# An antibody Fv against a bacterial polymerase beta nucleotidyltransferase domain

The target, a bacterial polymerase beta nucleotidyltransferase domain-containing protein: MNYQPYIDRLKKEKEKEKKLRANRRRRALEVAKELSTLLKNEFGAKKVYLFGSSLSNDTFYLHSDIDLGVEGIAPEKYLRALYEVNALHHGFKVDLIDLETCDDYLKRRILTKGREL

The starting antibody Fv: VH: DVQLQESGPSLVKPSQTLSLTCSVTGDDFGLGSWSWIRKFPGNRLEYMGYVNPGDETYYNPSLKSRISITRDTSKNQYYLDLNSVTTEDTATYYCANNRLNYWGQGTLVTVSA VL: DIVLTQSPATLSVTPGNSVSLSCRASQSVRSRLHWYQQKSHESPRLLIKYSHMRASGIPSRFRGRGRGTRFRLSINSVETEDFGMYFCQQSSTVPRTFGGGTKLEIK

Computed backbone of the complex, before any changes:
């Protein structure tokens, strides 16, 4: 039995998926920078970090979220900020972690493994 | 790397429906949000509406119920239908992504008897 | 609808000089104001998003500023490829709206 046509199809499908993930990750990075600007300008954010799967092509899947850690948003504004960053129709779900209230382990991982925007 | 191309008739008679197609390449069409914009003679731009994943739509109230935006994810295409056109609907029509950073070339549609 | 008023309607400039284009909103659009360039027979090109953030590939001679109702686009040392139409666009209030444009032409 010759399995070569089957193997060739699988390789082609993997390359297509890799290109789609790379394109979507690039757009996620662009959107993350825009959201950082909005969070700073409209909600008083002092620092915004990108973390999670958005930092690597190998871990970014087609349905991956944008994961942001923030400092400086007043507690009463946090839910509105979370709503607004998700209401912009950019095609991503945004997780917004308040670094001033999250547990210390998560905060340290974001500050050491994340990317300041 | 996202490419959009409008297609459809360049001449439409008053009272008819203007129907345009946008073909999208270079991205995952089904995950995107896709818009229509038009530019009138004299350089006035008007945002017309969008279609989202899940077929949710938004339409500019200025078009009232004359506008319909639909999509076909199997063809990577989305469509504009504008009913009951008048000469005031003469414009260059653009398709674009929702963030308006990728645009098609535009297609001039003239509404004339 | 939010009305965006651009001025001047036409701006004549000698290459190498700097210019500033104005966009005024009928009510606050916060920082959600964007700038596009459109040359003859081309599609609009995004220059500046969110008042000041240059889009990918846009030269640093393009600078945006403003918040609320008054915005400006500056072009430092205008080059021959910069001539064309410039539009502002707001995304703060639905429907999104565009300004009437400023034509930048050679003096």
């Amino acid at each position: 039995m010759n399995y070569q046509p089957y193997i060739d199809r699988l390789k082609k499908e993997k390359e297509k998926e890799k290109k789609l993930r790379a394109n979507r990750r690039r757009r996620a990075l662009e959107v993350a920078k825009e959201l950082s600007t909005l969070l700073k300008n409209e909600f008083g954010a002092k620092k915004v970090y990108l973390f999670g799967s958005s930092l690597s092509n190998d871990t970014f899947y087609l349905h991956s979220d944008i994961d942001l850690g923030v400092e400086g948003i007043a507690p009463e504004k946090y839910l509105r900020a979370l709503y607004e960053v998700n209401a912009l129709h950019h095609g991503f779900k945004v997780d917004l972690i308040d670094l001033e209230t999250c547990d210390d382990y998560l905060k340290r991982r974001i500050l050491t493994k994340g990317r300041e925007l | 790397d996202v490419q959009l191309q409008e297609s459809g008739p360049s001449l439409v008679k008053p009272s008819q429906t203007l129907s345009l197609t946008c073909s999208v390449t270079g991205d995952d069409f089904g995950l995107g949000s896709w818009s229509w914009i038009r530019k009138f003679p004299g350089n006035r731009l008007e945002y017309m509406g969008y279609v989202n994943p899940g077929d949710e739509t938004y339409y500019n109230p200025s078009l009232k119920s004359r506008i319909s935006i639909t999509r076909d994810t199997s063809k990577n295409q989305y469509y504009l239908d504008l009913n009951s056109v008048t000469t005031e609907d003469t414009a260059t029509y653009y398709c674009a992504n929702n963030r308006l950073n990728y645009w098609g070339q535009g297609t001039l549609v003239t509404v004339s008897a | 609808d939010i009305v965006l008023t651009q001025s001047p309607a036409t701006l004549s400039v000698t290459p190498g000089n700097s210019v500033s284009l104005s966009c005024r909103a009928s009510q606050s659009v916060r920082s959600r104001l964007h700038w596009y360039q459109q040359k003859s027979h081309e599609s609009p090109r995004l220059l500046i998003k969110y008042s000041h953030m240059r889009a990918s590939g846009i030269p640093s001679r393009f600078r945006g500023r403003g918040r609320g109702t008054r915005f400006r686009l500056s072009i430092n040392s205008v080059e021959t490829e910069d001539f064309g139409m410039y539009f502002c666009q707001q995304s703060s209030t639905v429907p999104r709206t565009f300004g009437g444009g400023t034509k930048l032409e050679i003096k």

The site is mostly helical. VH meets a basic patch around the target's Arg24, Arg26 and Arg27, along with loops carrying Leu62, His63 and His89. VH Arg99 reaches the target's Glu30 and Glu34, while basic VL residues pair with Glu34, Glu42 and Glu84. Residues are numbered sequentially along each chain.

Nothing here is measured in a laboratory: every structure and every outcome is a computed prediction. Each mutant is made from the best design so far, called the template, and compared with it.

## The VH loops and their VL neighbours

VH Asp27 forms a salt bridge with the target's Arg27, and VH Leu31 rests against Arg24, Leu62 and His63. Would you keep the mutant with VH D27N and L31Y, or drop it?

Drop it; predicted binding suffers badly, and the Fv can no longer be placed reliably on the target. Losing the negative charge opposite Arg27 is a plausible cause, though this mutant cannot separate the two mutations.

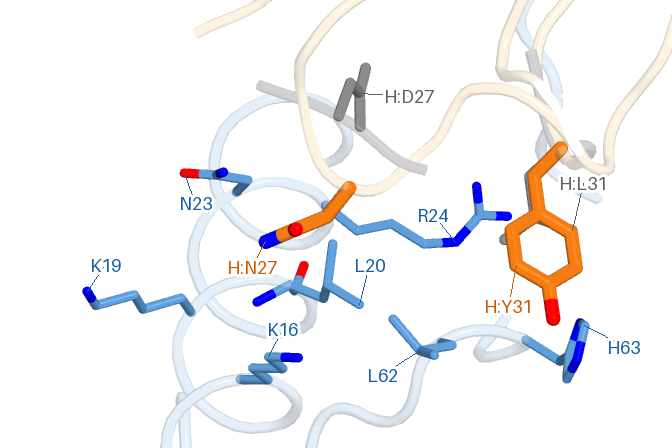
VH D27N and L31Y laid onto the template's pose near the target's Asn23, Arg24, Leu62 and His63, with old side chains gray, new ones orange and target residues blue. In every panel, a dashed line is a polar contact in that particular model; the text counts only contacts that most of the models share.

VL Ser51, in CDR-L2, has no lasting contact with the target. How does S51V affect the thermodynamic favourability of binding?

It is predicted to go up, and this mutant becomes the template. Val51 makes no lasting contact either, but VH Asn101 and Tyr102 gain hydrogen bonds to the target's Glu30, and VL Ser31 settles against Asn41. The branched valine may act indirectly, steadying its loop and adjusting how the Fv sits.

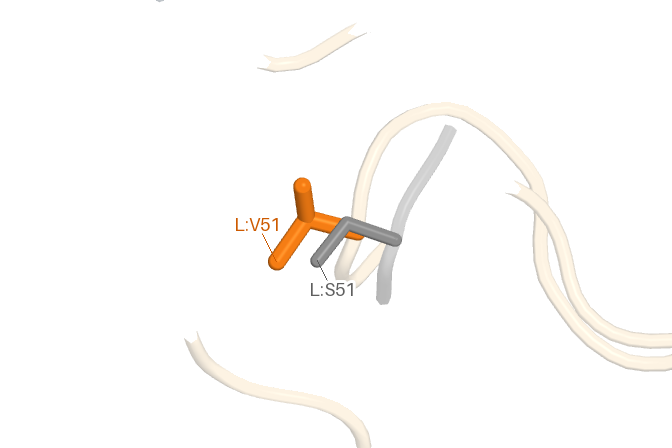
VL S51V, with no target residue near enough to draw.

VH Asn98, in CDR-H3, only grazes the target's Leu88 and His89, and VL Pro95, in CDR-L3, has no regular partner on the target. Briefly: VH N98H with VL P95L, and binding?

The pair greatly impairs predicted binding, leaving no trustworthy model of the complex. A histidine ring might crowd CDR-H3, or losing the proline might loosen CDR-L3; the sparse contacts do not settle it.

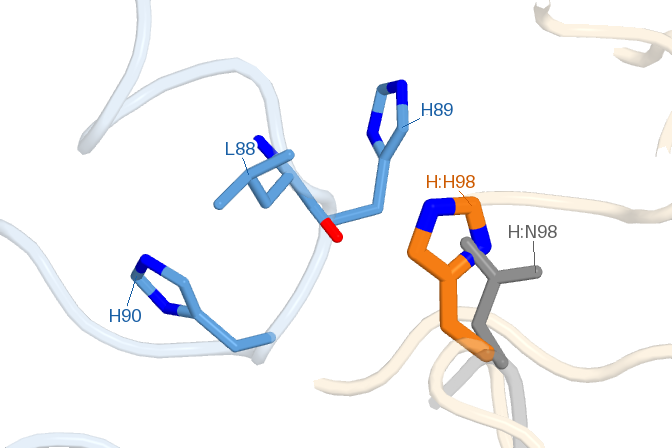
VH N98H laid onto the template's pose, beside the target's Leu88, His89 and His90.

In this template VH Leu31 leans on the target's Arg24, and VL Met53 lies across Lys33, Glu34 and Thr37. Does the mutant with VH L31F and VL M53Q retain less affinity than the template?

Yes, it is predicted to retain far less, and its position on the target becomes uncertain. Methionine suits the hydrocarbon parts of those helix side chains, which polar glutamine may cover poorly. The rigid phenylalanine could also contribute.

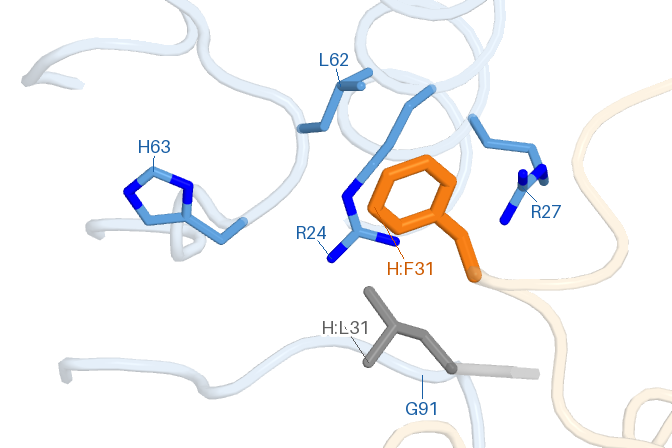
VH L31F among the target's Arg24, Arg27, Leu62 and His63.

VH Asn52 hydrogen-bonds to the target's His89. VH Tyr102 touches Arg27 and bonds to Glu30, while VL Ser31 touches Asn41 and bonds to Glu42. Would you keep or drop a mutant combining VH N52Y, VH Y102W and VL S31D?

Drop it; computed binding suffers severely, with no dependable arrangement of the complex. Tryptophan lacks the tyrosine hydroxyl, aspartate brings a negative charge toward Glu42, and tyrosine adds bulk near His89. Any of these could be responsible.

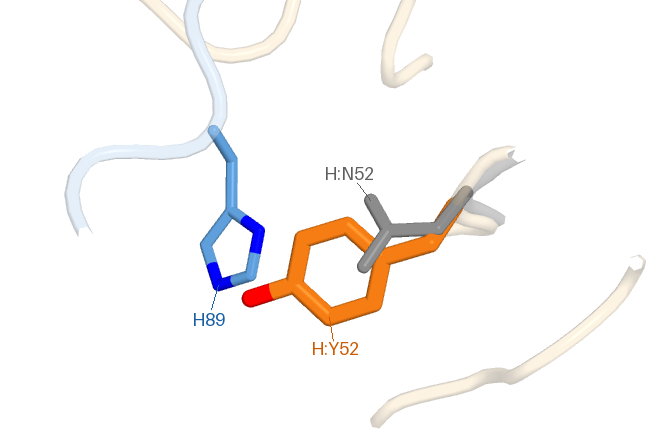
VH N52Y laid onto the template's pose, next to the target's His89.

The backbone of VH Gly26 hydrogen-bonds to the target's Arg27, VH Asp28 brushes Arg27 and Leu62, and VL Arg30 forms a salt bridge with Glu42. How do VH G26H, VH D28W and VL R30S together affect the favourability of binding?

It goes down sharply in the prediction, and no clear binding mode emerges. The mutant gives up complementary charge at both ends of the site and replaces a flexible glycine, so the damage may have several sources.

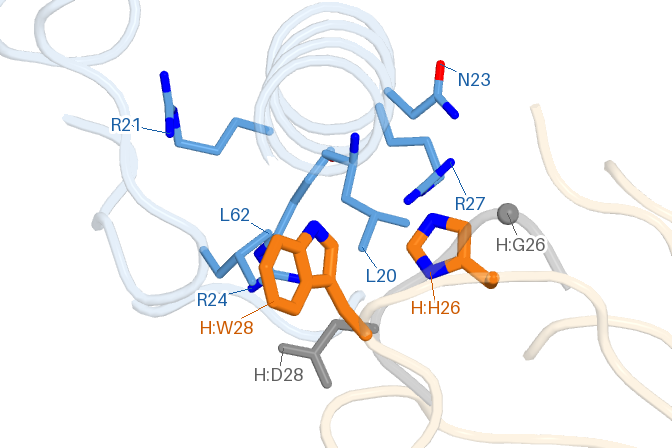
VH G26H and D28W laid onto the template's pose, near the target's Asn23, Arg24, Arg27 and Leu62.

VH Arg99 forms salt bridges with the target's Glu30 and Glu34 and lies against Val31 and His90. Its neighbour, VH Asn98, skims Leu88 and His89. In short, what do VH N98L and R99P do to binding?

They are predicted to impair it heavily, and the Fv finds no convincing placement. Proline cannot replace arginine's charge pairing and also constrains the backbone, which makes it a likely culprit, although N98L may share the blame.

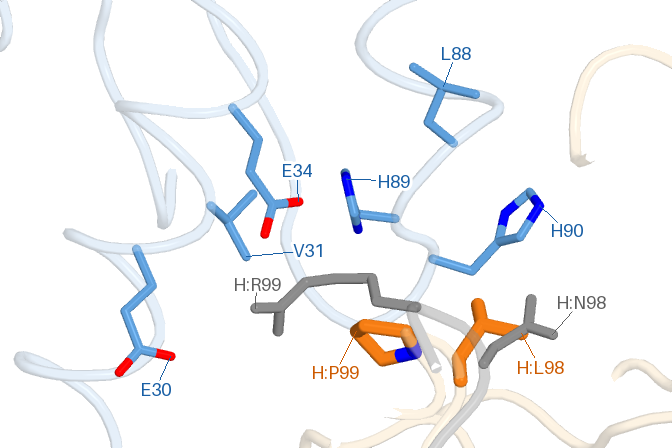
VH N98L and R99P with the target's Glu30, Val31, Glu34 and Leu88 to His90.

## CDR-H1 and the target's basic patch

VH Leu31 sits against the target's Arg24. Does a mutant with only VH L31Y retain less affinity than the template?

No, its predicted affinity is about the same, and the template stays. Tyr31 touches the target's His63 and hydrogen-bonds to it, apparently an even trade. Since a ring is tolerated here, suspicion for the earlier losses shifts toward VH D27N and, less directly, VL M53Q.

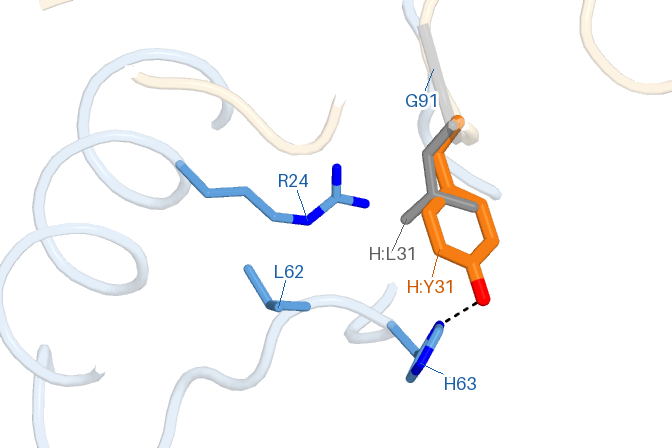
VH L31Y near the target's Arg24, Leu62, His63 and Gly91.

VH Gly32 makes no consistent contact with the target. Would you keep the G32E mutant or drop it?

Either way; predicted binding hardly shifts, so the template is unchanged. Glu32 gains a salt bridge with the target's Arg27, while VH Asn52 loses its hydrogen bond to His89. The gain and the loss may cancel.

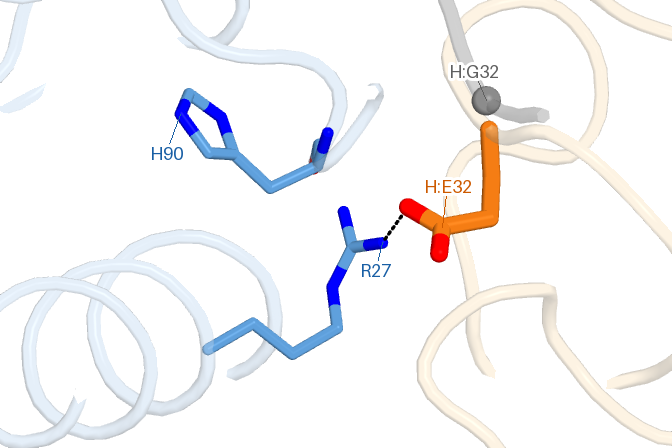
VH G32E with the target's Arg27 and His90.

VL His52 hydrogen-bonds to the target's Asn41, VH Leu31 still touches Arg24, and VH Gly32 still lacks a partner. What happens to the favourability of binding when VH L31Y, VH G32E and VL H52N are combined?

It is computed to go up, and all three mutations enter the template. VL Asn52 keeps the bond to Asn41, and VH Tyr31 makes only glancing contacts. VH Glu32 and Asp28 both gain salt bridges with the target's Arg27, VL Arg30 gains one with Glu84, and VH Tyr102 closes against Glu30. Meanwhile VH Asn52 lets go of His89, and VH Arg99 of His90. Better charge pairing may explain the gain. As neither VH mutation helps alone, it probably depends on H52N or on the combination.

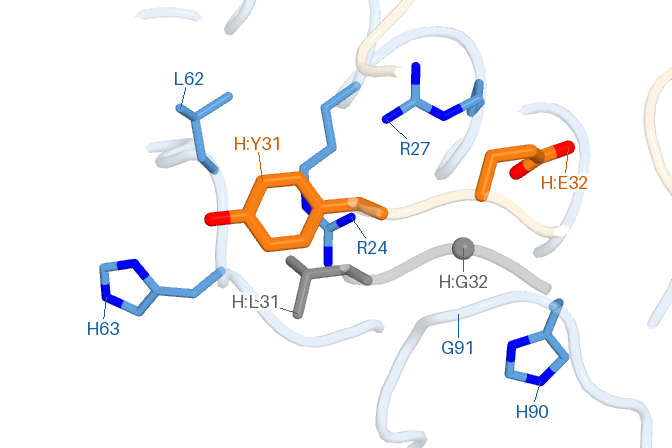
VH L31Y and G32E near the target's Arg24, Arg27, Leu62, His63 and His90.

VH Ser33 only just reaches the target's His89. Briefly: S33K and binding?

It impairs predicted binding. Lys33 lies against His89 and hydrogen-bonds to it, but VH Asp28 and Glu32 lose their salt bridges with Arg27, and VL Arg30 comes close to the target's like-charged Arg80. A positive charge in this acidic loop may draw its neighbours away from the target.

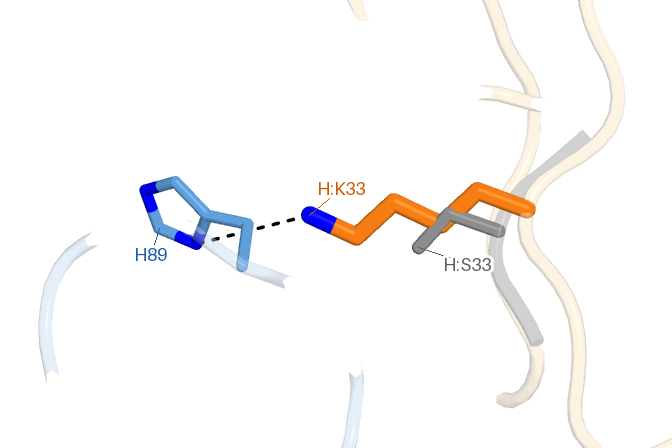
VH S33K beside the target's His89.

VH Asp27 and Asp28 both form salt bridges with the target's Arg27, and Asp27 also presses against it. Does the mutant with VH D27I and D28Y retain less affinity than the template?

Yes, it is expected to retain less. Ile27 still touches Arg27, and Tyr28 hydrogen-bonds to Glu17 while covering Leu20, Arg24 and Leu62. Both aspartates' salt bridges are gone, however, as is the bond from VL Asn52 to Asn41. Extra packing seems a poor substitute for negative charge at this basic patch.

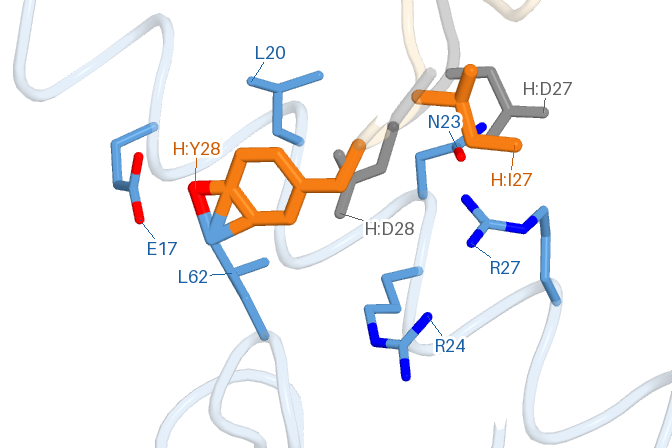
VH D27I and D28Y among the target's Glu17, Leu20, Arg24, Arg27 and Leu62.

## CDR-H2 and CDR-L2

VH Asn52 now has no stable contact with the target, whereas VL Asn52 hydrogen-bonds to Asn41. How is the thermodynamic favourability of binding affected by VH N52D with VL N52Q?

It rises in the prediction, and both mutations are carried into the template. VH Asp52 still has no stable contact, and VL Gln52 keeps the bond to Asn41. Nearby, VL Ser31 gains packing and a backbone hydrogen bond with the target's Glu42, and VL Arg32 meets Leu38. The longer glutamine may let CDR-L1 sit more snugly, but neither mutation is tested alone.

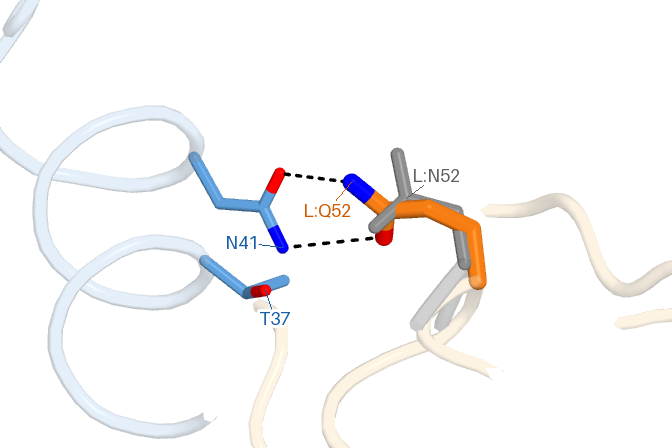
VL N52Q with the target's Thr37 and Asn41.

VH Tyr58, in CDR-H2, has no persistent partner on the target. Is the Y58F mutant one to keep or to drop?

Either would do; modelled binding stays about level, and the template keeps its tyrosine. Phe58 finds no partner either, so the hydroxyl probably matters little to the interface.

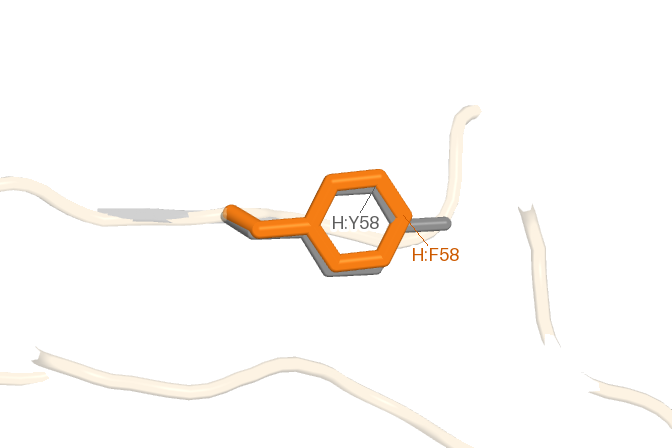
VH Y58F, with no target residue within drawing range.

## The VL loops and the rim of the interface

VL Arg30 lies against the target's Glu42 and forms salt bridges with Glu42 and Glu84, though it is also close to the positive Arg80. What does R30Y do to binding?

It greatly impairs predicted binding. Tyr30 still touches Glu42 but cannot form salt bridges. Further away, VH Asn101 and Tyr102 lose their hydrogen bonds to the target's Glu30, and VL Tyr50 leaves Thr37. The arginine appears to anchor the whole Fv, a benefit that would outweigh any repulsion from Arg80.

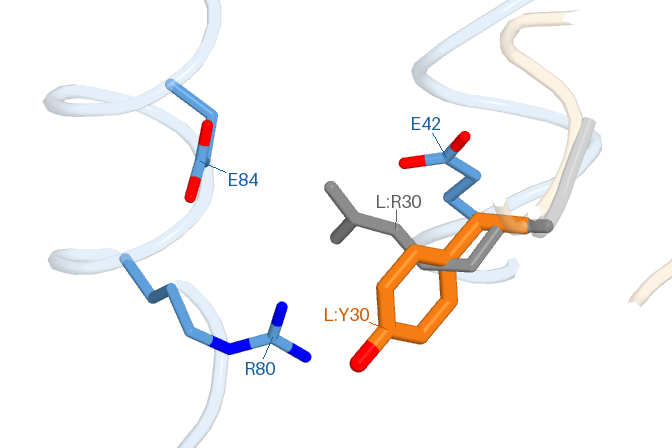
VL R30Y among the target's Glu42, Arg80 and Glu84.

Neither VH Pro53 nor VL Pro95 stays in contact with the target. Does the mutant with VH P53S and VL P95L retain less affinity than the template?

No, it is predicted to retain about the same, and the template stands. Neither new residue engages the target, and VH Asn101 switches its hydrogen bond from Glu30 to Glu34. The tolerance of P95L here suggests that VH N98H is the harmful member of the earlier pair, although the template has since changed.

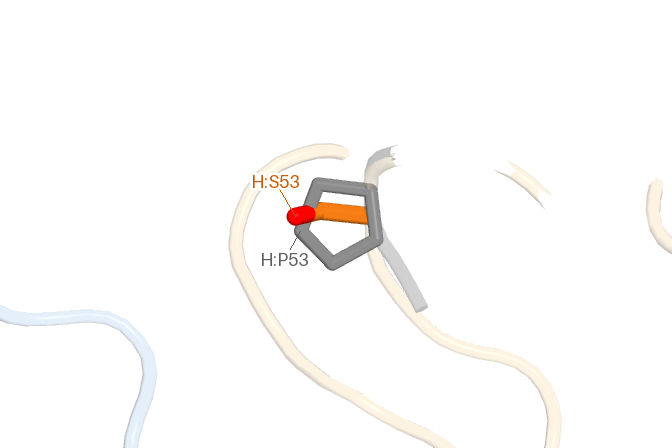
VH P53S, with no target residue close enough to show.

VL Ser92, in CDR-L3, makes no sustained contact with the target. Would you keep the S92L mutant or drop it?

Either way; computed binding is much the same, and the mutation is not carried forward. Leu92 gains no sustained contact, so its hydrophobic side chain probably has no target surface to cover.

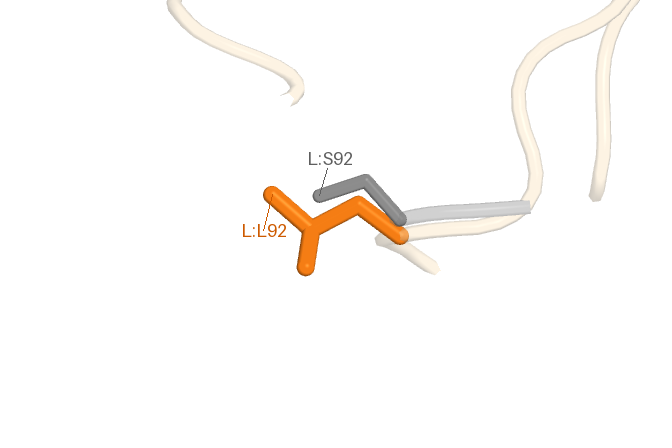
VL S92L, with no target residue near enough to appear.

VL Tyr50, in CDR-L2, spreads over the target's Glu34, Thr37 and Leu38 and has a backbone hydrogen bond with Asn41. How does Y50H affect the favourability of binding?

It is predicted to go down, so the tyrosine stays. His50 keeps the backbone bond and still touches Glu34 and Thr37, but no longer reaches Leu38. The smaller, more polar ring probably covers this hydrophobic spot less well.

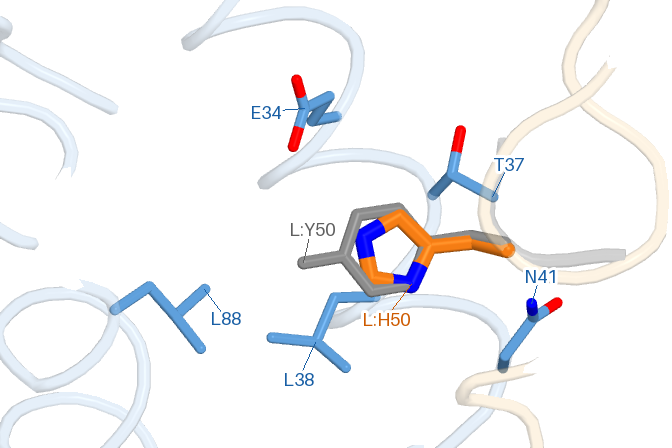
VL Y50H with the target's Glu34, Thr37, Leu38, Asn41 and Leu88.

## The whole interface

The best design carries VH L31Y, G32E and N52D with VL S51V and H52Q, the last reached by way of asparagine. It is predicted to bind far better than the starting Fv, and its interface is modelled with confidence.

Its sequence: VH: DVQLQESGPSLVKPSQTLSLTCSVTGDDFGYESWSWIRKFPGNRLEYMGYVDPGDETYYNPSLKSRISITRDTSKNQYYLDLNSVTTEDTATYYCANNRLNYWGQGTLVTVSA VL: DIVLTQSPATLSVTPGNSVSLSCRASQSVRSRLHWYQQKSHESPRLLIKYVQMRASGIPSRFRGRGRGTRFRLSINSVETEDFGMYFCQQSSTVPRTFGGGTKLEIK

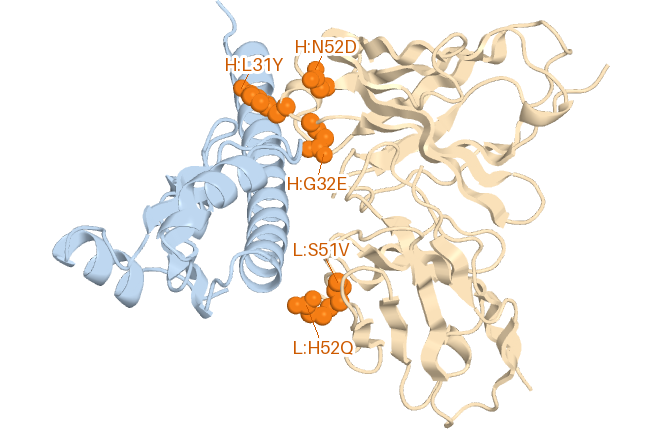
The final complex, with the target pale blue, the Fv pale orange and the side chains that differ from the start as orange spheres.

What does this target want from a binder?

The predictions favour matching its charges along the site. The target's Arg27 calls for acidic side chains in CDR-H1, supplied by VH Asp27 and Glu32, although Glu32 brings no gain alone. The target's glutamates call for basic ones: VH Arg99 for Glu30 and Glu34, VL Lys49 for Glu34, and VL Arg30 and Arg32 for Glu42 and Glu84. Among these basic residues, only Arg30 is tested by a single mutation.

Between the charged ends, the predictions favour a large aromatic ring at VL 50 and probably a hydrophobic side chain at VL 53. The best design also offers an amide at VL 52 to the target's Asn41, and hydrogen bonds from VH Asn101 and Tyr102 to Glu30. Valine at VL 51 helps without a lasting contact of its own, while VH 53, VH 58, VL 92 and VL 95 can accept the mutations tried with little predicted effect.

The predictions argue against a lysine at VH 33, a tyrosine in place of VL Arg30 and a histidine in place of VL Tyr50. With less certainty, since those mutations come in groups, they also argue against removing the CDR-H1 aspartates or disturbing VH Asn98 and Arg99. On this surface, new packing or a new hydrogen bond does not appear to repay the loss of established salt bridges.